Antibody variants against a DUF722 domain-containing protein

The surface that this antibody covered was a mostly helical patch on a DUF722 domain-containing protein, where aromatic and aliphatic side chains lay among charged ones. Nothing was tested at the bench: the structures and all effects on binding were predictions from a model.

Target sequence: MADRIDSILRDYFSGRLELKIKQREYEIRNDRGPTDENIGGGKALNKHNRPVEDMRIRIDEDGYYKKLMKQKEDIERWIATFEPEKQKVVRYYYASKAVTWTKVAQQFHISESTAKSWRVEIKHILATVL

Starting antibody Fv: VH: QVQLQESGPGLVKPSETLSLTCTVSGFSVSDYYLHWVRQAPGKGLEWLGVIRNDGRTDYNTPFTSRLTISVDTSKNQFSLKLSSVTAADTAVYYCARSSSLFFDHWGQGTLVTVSS VL: EIVLTQSPDFQSVTPKEKVTITCRASQSGSAFLHWYQQKPDQSPKLLIKHASMLHSGIPSRFSGSGSGTDFTLTINSLEAEDAATYYCQQLGLNTSTFGQGTKLEIK

This is the structural model for those sequences.
Amino acid sequence: MADRIDSILRDYFSGRLELKIKQREYEIRNDRGPTDENIGGGKALNKHNRPVEDMRIRIDEDGYYKKLMKQKEDIERWIATFEPEKQKVVRYYYASKAVTWTKVAQQFHISESTAKSWRVEIKHILATVL
Amino acid sequence: QVQLQESGPGLVKPSETLSLTCTVSGFSVSDYYLHWVRQAPGKGLEWLGVIRNDGRTDYNTPFTSRLTISVDTSKNQFSLKLSSVTAADTAVYYCARSSSLFFDHWGQGTLVTVSS
Amino acid sequence: EIVLTQSPDFQSVTPKEKVTITCRASQSGSAFLHWYQQKPDQSPKLLIKHASMLHSGIPSRFSGSGSGTDFTLTINSLEAEDAATYYCQQLGLNTSTFGQGTKLEIK
Repeated sequence: MADRIDSILRDYFSGRLELKIKQREYEIRNDRGPTDENIGGGKALNKHNRPVEDMRIRIDEDGYYKKLMKQKEDIERWIATFEPEKQKVVRYYYASKAVTWTKVAQQFHISESTAKSWRVEIKHILATVL
Repeated sequence: QVQLQESGPGLVKPSETLSLTCTVSGFSVSDYYLHWVRQAPGKGLEWLGVIRNDGRTDYNTPFTSRLTISVDTSKNQFSLKLSSVTAADTAVYYCARSSSLFFDHWGQGTLVTVSS
Repeated sequence: EIVLTQSPDFQSVTPKEKVTITCRASQSGSAFLHWYQQKPDQSPKLLIKHASMLHSGIPSRFSGSGSGTDFTLTINSLEAEDAATYYCQQLGLNTSTFGQGTKLEIK
């Protein structure tokens, strides 16, 4: 059963969030509207191609791009507050749904119970601040 | 085993710069958030600032114009510089490490006296 | 800026009694509340983290509670060695503050 924090962690550590960021940058560079989910039309983005310097400014000022970058920055800032070993465990577990607690325990030489308790602790803290 | 140790001059003249170094062992300065805290004689604890694992800093508001925290990864040290000191800056200075948003280790503290 | 106000500033207490110290934050936020003990000429020692979690090695007579803006440290059955100054701290990503401290003496 995945909850909101699990989804956030999965998006970040699976690479899905980074892919969304790159896709949005591509859309802006090619003067297209968003291609992902229920994002509004790209009417504000229907302009001619711009010089490289102007294009960087357009990307950085884009509302959806800024939202994605803020999501990434917030996740990274809060994750960085945890002990390095706990960060590695969460990164390993959330990288793919195929990773089991048995694999985590073996990879990090800890009990499954310890690994699960670290996840619970991390999710509790993140639920408070995200 | 994790240790933090403050070092630097115990006496600093008014208007000069107070400079302290925290030498750490048992962990890398690039893996943790690292803090400075001070305590004037007979007074409470005062948080000064933090340097994050990515090198970014945040300072307590009264110190934003005078305080610099920096890290030297090659020496596994981080440091504090406080400019334009006065007698009000006389205190025991502590370095500390935070993990999971709590301070899990403190240095032993070093007294710095600002006097002419 | 968040201000932490502790109560009381000072208390003289009898061994084996229950002691309660409060910490009130001026506002709530994305930060966590901790309790420290400090004896003369020593570094602060963490007692309670994240409002209610007892730190490793700390006697079970210490407990913490509270959320939002109101927090409490409790010492159940005070011992002579508990004479110290106690501080609350809130710690967030980019800021931290300490309460003014509560000094406990044994009578």

Numbering runs sequentially along each chain and follows no antibody scheme. Antibody residues are marked heavy or light, and all others belong to the target.

At the start, heavy D31 and heavy Y32 rested on P84, while heavy Y33 covered A80 and T81. Heavy S100 and heavy L101 together reached W78, T81 and F82. The light chain lay across R77, W78, I125, T128 and V129. This design was our first running best, and each variant was built on the running best of the moment and compared with it.

1. We begin with heavy R56T/L101D, which was computed to be strongly unfavorable. Heavy L101, in CDR-H3, had lain against W78 and T81, whereas heavy R56, in CDR-H2, had only grazed E73. The variant could not be placed reliably on the target. Putting a carboxylate where leucine had covered a tryptophan would plausibly be costly, since the charge must shed water, but the two edits were not separated. The starting design stayed.

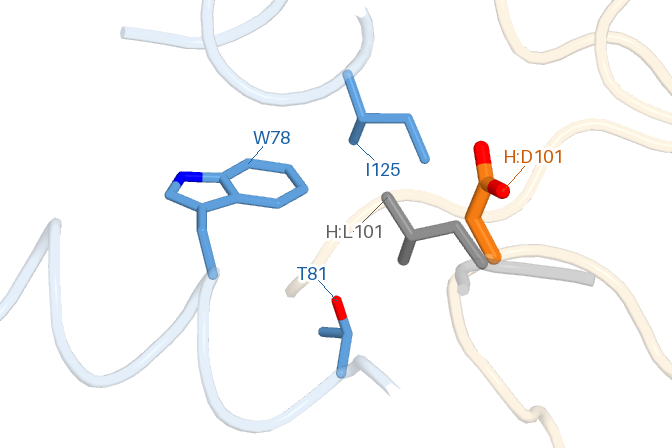
Heavy L101D, laid onto the earlier design's pose, with the old side chain in gray, the new one in orange, and target W78, T81 and I125 in blue. In every panel, a dashed line is a polar contact in that particular model; the text counts only contacts that most of the models share.

2. The CDR-H2 pair heavy R52H/N53K gave a poorer predicted binder. Heavy R52 had sat near R77, another positive residue, and heavy N53 had brushed A80. You might expect removing the arginine to ease repulsion, but the lysine put a positive charge back next door. With no dependable pose for the variant, that explanation remained a guess, and neither edit was kept.

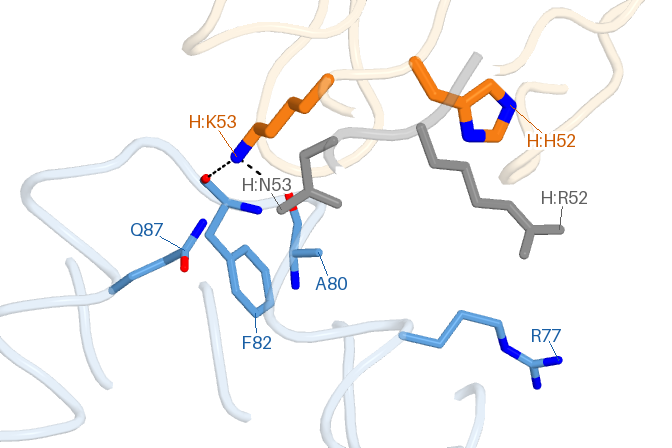
Heavy R52H/N53K with target R77, A80, F82 and Q87.

3. Heavy R56D, made alone, was expected to hurt binding. The arginine had made only marginal contact with E73, yet with aspartate there the model found no convincing pose. Charges act across a gap, so a weak attraction to E73 may have become a repulsion. The starting design remained the running best.

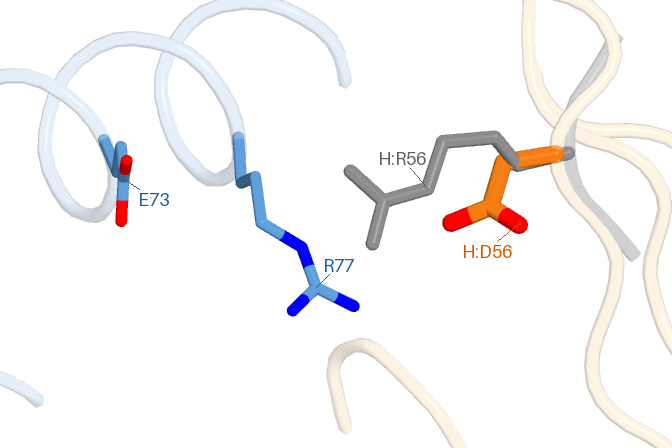
Heavy R56D with target E73 and R77.

4. Next came heavy F102R with light F32L, a far better predicted binder. Heavy F102, in CDR-H3, had lacked a consistent partner. The arginine formed salt bridges with E83 and E121, though it also approached the positive K86. In CDR-L1, light L32 covered I125, T128 and V129, as the phenylalanine had. Elsewhere, light S30 gained a hydrogen bond to the V129 backbone and light H50 settled against H124, while heavy Y33 lost its contact with A80 and its bond to the R77 backbone. The salt bridges offered a likely explanation, although the smaller leucine may also have let the light chain fit better. Both edits were carried forward.

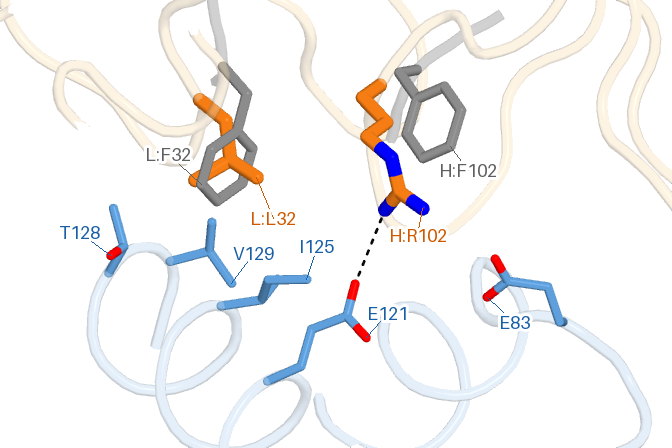
Heavy F102R and light F32L with target E83, E121, I125, T128 and V129.

5. For heavy Y32K, in CDR-H1, the predicted effect was strongly negative. The tyrosine had rested on P84, while the lysine only skimmed E83 and P84. Heavy D31 also came away from P84, and heavy S99 lost a hydrogen bond to E83. Aromatic rings sit well against proline, and a flexible lysine apparently could not replace that support, even with an acid nearby. The tyrosine stayed.

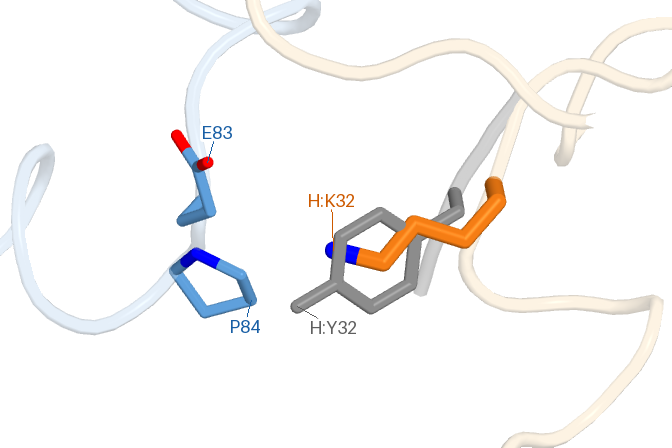
Heavy Y32K with target E83 and P84.

6. Heavy D54N with light A51V was predicted to be deleterious. These positions, in CDR-H2 and CDR-L2 respectively, made no lasting contact with the target before or after. Light H50, however, lost its contact with H124. Perhaps the branched valine disturbed its neighbor, but the contacts did not establish a cause. The running best was unchanged.

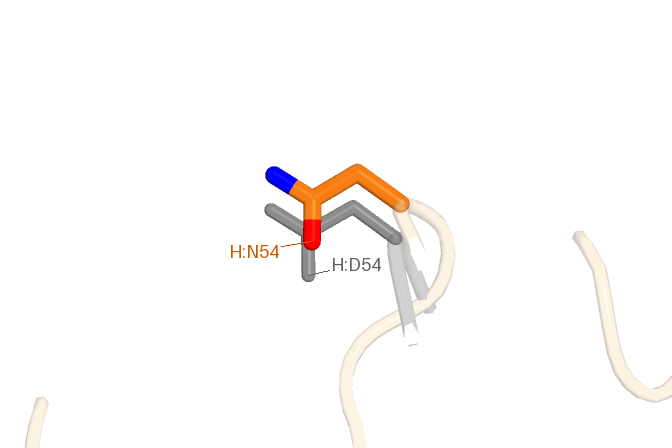
Heavy D54N, with no target residue near enough to be drawn.

7. Light A31N/N94A was computed to be unfavorable. Light A31, in CDR-L1, had brushed T128 and V129, and the asparagine brushed only T128. Light position 94, in CDR-L3, had no regular partner in either form. The clearer change was at light S30, which lost its packing against W78 and V129 and its bond to the V129 backbone. A larger residue beside it may have shifted the loop, though neither edit was tried alone. Both were dropped.

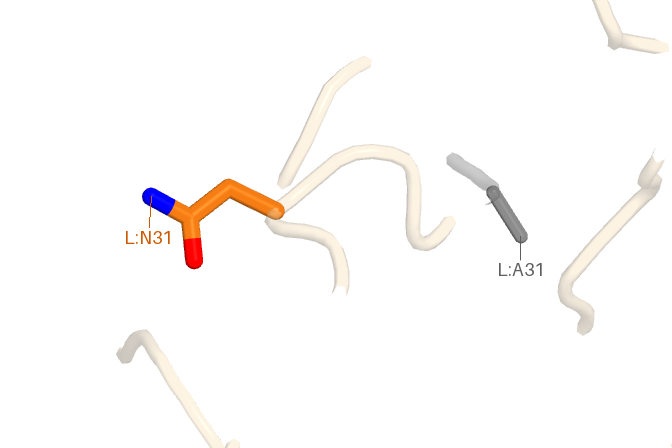
Light A31N, with the old binder laid onto the new pose and no target residue near enough to be drawn.

8. Heavy S100A with light L32R was expected to hurt binding greatly. Heavy S100 had shared a backbone hydrogen bond with T81, touched F82 and bonded to E83, while light L32 had covered I125, T128 and V129. No trustworthy pose emerged for the variant. Alanine removed a hydroxyl, and arginine brought charge to a largely nonpolar patch, so either could have been responsible. Neither was retained.

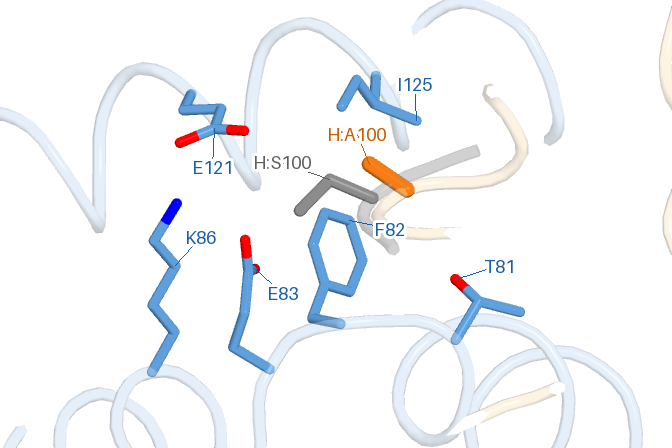
Heavy S100A with target T81, F82, E83, K86, E121 and I125.

9. The single edit light S30V produced a poorer predicted binder. This CDR-L1 serine had nestled against W78 and V129 and hydrogen-bonded to the V129 backbone. Valine held none of those contacts. Although the neighbors were hydrophobic, the site seemed to suit a small residue able to donate a hydrogen bond. The running best kept its serine.

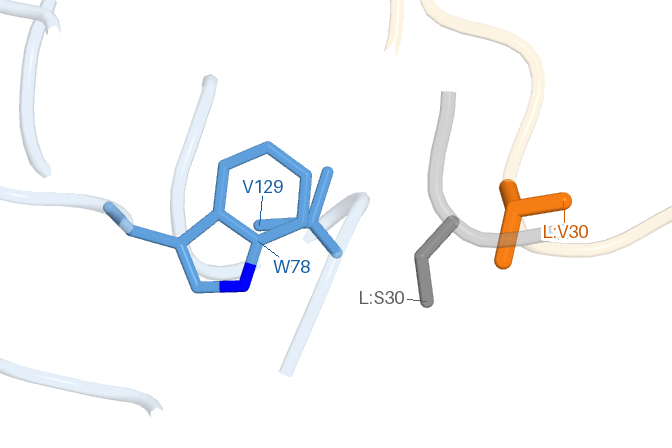
Light S30V with target W78 and V129.

10. With heavy Y33N/S100D, the predicted effect was positive. Heavy D100 preserved the contacts with T81 and F82, bonded to the E83 backbone and formed a salt bridge with K86, despite lying near the acidic E121. Heavy N33 only grazed T81, where the tyrosine had packed. The surrounding network also rearranged. Heavy R102 lost both salt bridges, along with its close approach to K86. Meanwhile, E83 gained a salt bridge with heavy R97 and a hydrogen bond with heavy Y32, and heavy N53 bonded to the A80 backbone. Pairing an acid with K86 plausibly contributed, but the gain belonged to the two edits together. This variant became the running best.

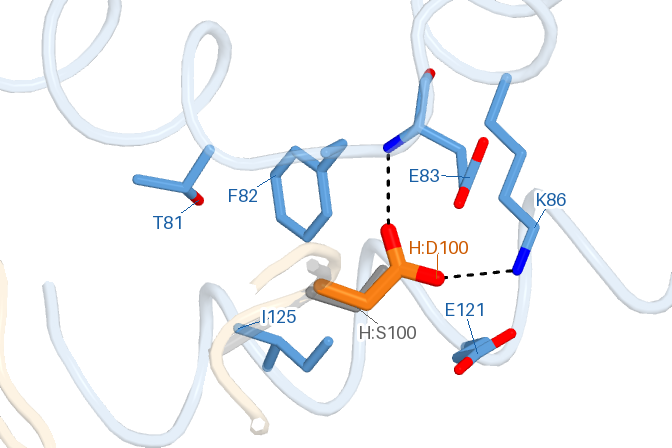
Heavy S100D with target T81, F82, E83, K86, E121 and I125.

11. Heavy D100S with light S30V was predicted to be strongly deleterious. The salt bridge to K86 disappeared, and E83 lost its bonds with heavy Y32 and heavy R97, while heavy R102 returned to its earlier partners. Light V30 gave up W78 and V129 for a faint touch on T128, and light L32 also lost V129. The valine had already been unfavorable alone, so the larger drop suggested an added cost from removing the aspartate. The variant was set aside.

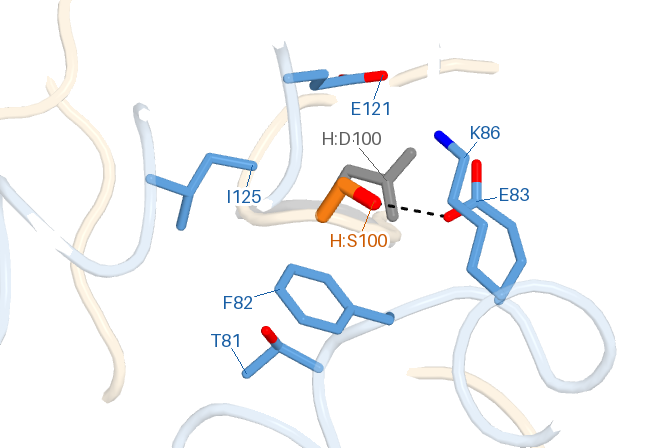
Heavy D100S with target T81, F82, E83, K86, E121 and I125.

12. Heavy L101F with light L93E was a far poorer predicted binder. Heavy F101 retained W78 and T81 and also reached I125. Light E93, in CDR-L3, still lay against R77 and W78 and added a salt bridge with R77. These contacts did not explain the drop, and the only visible liability was heavy R102 moving near K86. Crowding by the ring or partial burial of the glutamate might have outweighed the added contacts. Both leucines stayed.

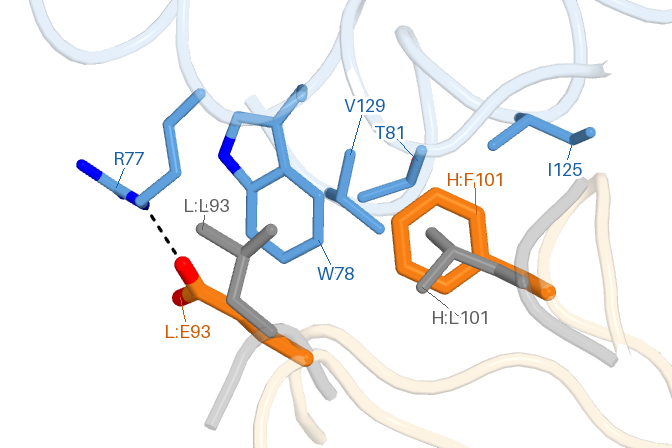
Heavy L101F and light L93E with target R77, W78, T81, I125 and V129.

13. Heavy D100S with light G92L was computed to be highly unfavorable. The serine kept the backbone bond with T81 and bonded to E83, but lost F82 and K86. Heavy Y32 and heavy R97 again released E83, and heavy R102 again bridged E83 and E121 while nearing K86. Light position 92 had no stable target contact either way, although replacing glycine could have strained CDR-L3. The repeated pattern supported a role for heavy D100 without isolating it. The running best stood.

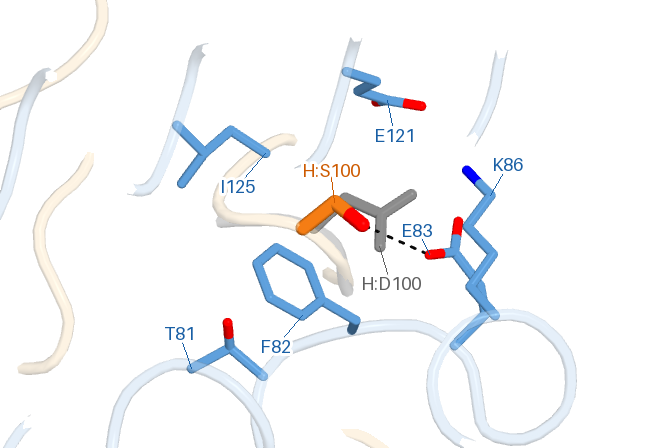
Heavy D100S shown among target T81, F82, E83, K86, E121 and I125.

14. Heavy N33F, in CDR-H1, was expected to help binding. Where asparagine had scarcely reached T81, phenylalanine lay against both A80 and T81. Heavy N53 lost its bond to the A80 backbone, and light K49 lost a salt bridge with E121. Covering the two small target side chains with a nonpolar ring apparently outweighed those losses, and the edit was kept.

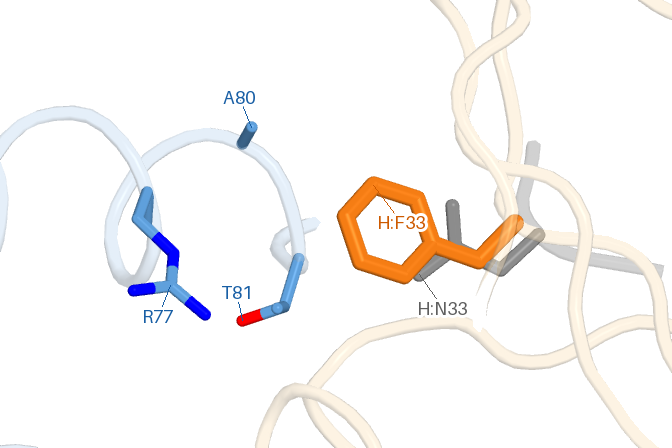
Heavy N33F with target R77, A80 and T81.

That variant was the best overall and a far better predicted binder than the start. It carried heavy Y33F/S100D/F102R and light F32L, and its interface was modelled with confidence.

Final antibody Fv: VH: QVQLQESGPGLVKPSETLSLTCTVSGFSVSDYFLHWVRQAPGKGLEWLGVIRNDGRTDYNTPFTSRLTISVDTSKNQFSLKLSSVTAADTAVYYCARSSDLRFDHWGQGTLVTVSS VL: EIVLTQSPDFQSVTPKEKVTITCRASQSGSALLHWYQQKPDQSPKLLIKHASMLHSGIPSRFSGSGSGTDFTLTINSLEAEDAATYYCQQLGLNTSTFGQGTKLEIK

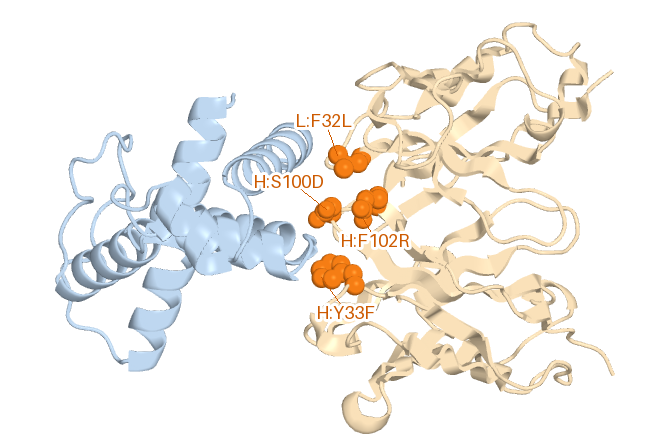
The whole final complex, with the target in pale blue, the antibody in pale orange and the side chains that differ from the start as orange spheres.

So what did this target want from a binder? Along A80 to P84, the predictions favored aromatic rings: tyrosine at heavy 32 against E83 and P84, and phenylalanine rather than asparagine at heavy 33. They favored designs with aspartate at heavy 100, bonded to the target backbone and paired with K86. Arginine at heavy 102 arrived in a favorable pair, but its salt bridges did not persist, so its final role was uncertain.

Across W78, I125 and V129, the preferred designs had leucines at heavy 101, light 32 and light 93, with a small serine at light 30 bonding to the V129 backbone. Variants that put charge at any of those leucines fared much worse in the predictions, though each carried a second edit. The clearest things to avoid, each tried alone, were lysine at heavy 32, valine at light 30, and aspartate at heavy 56 near E73.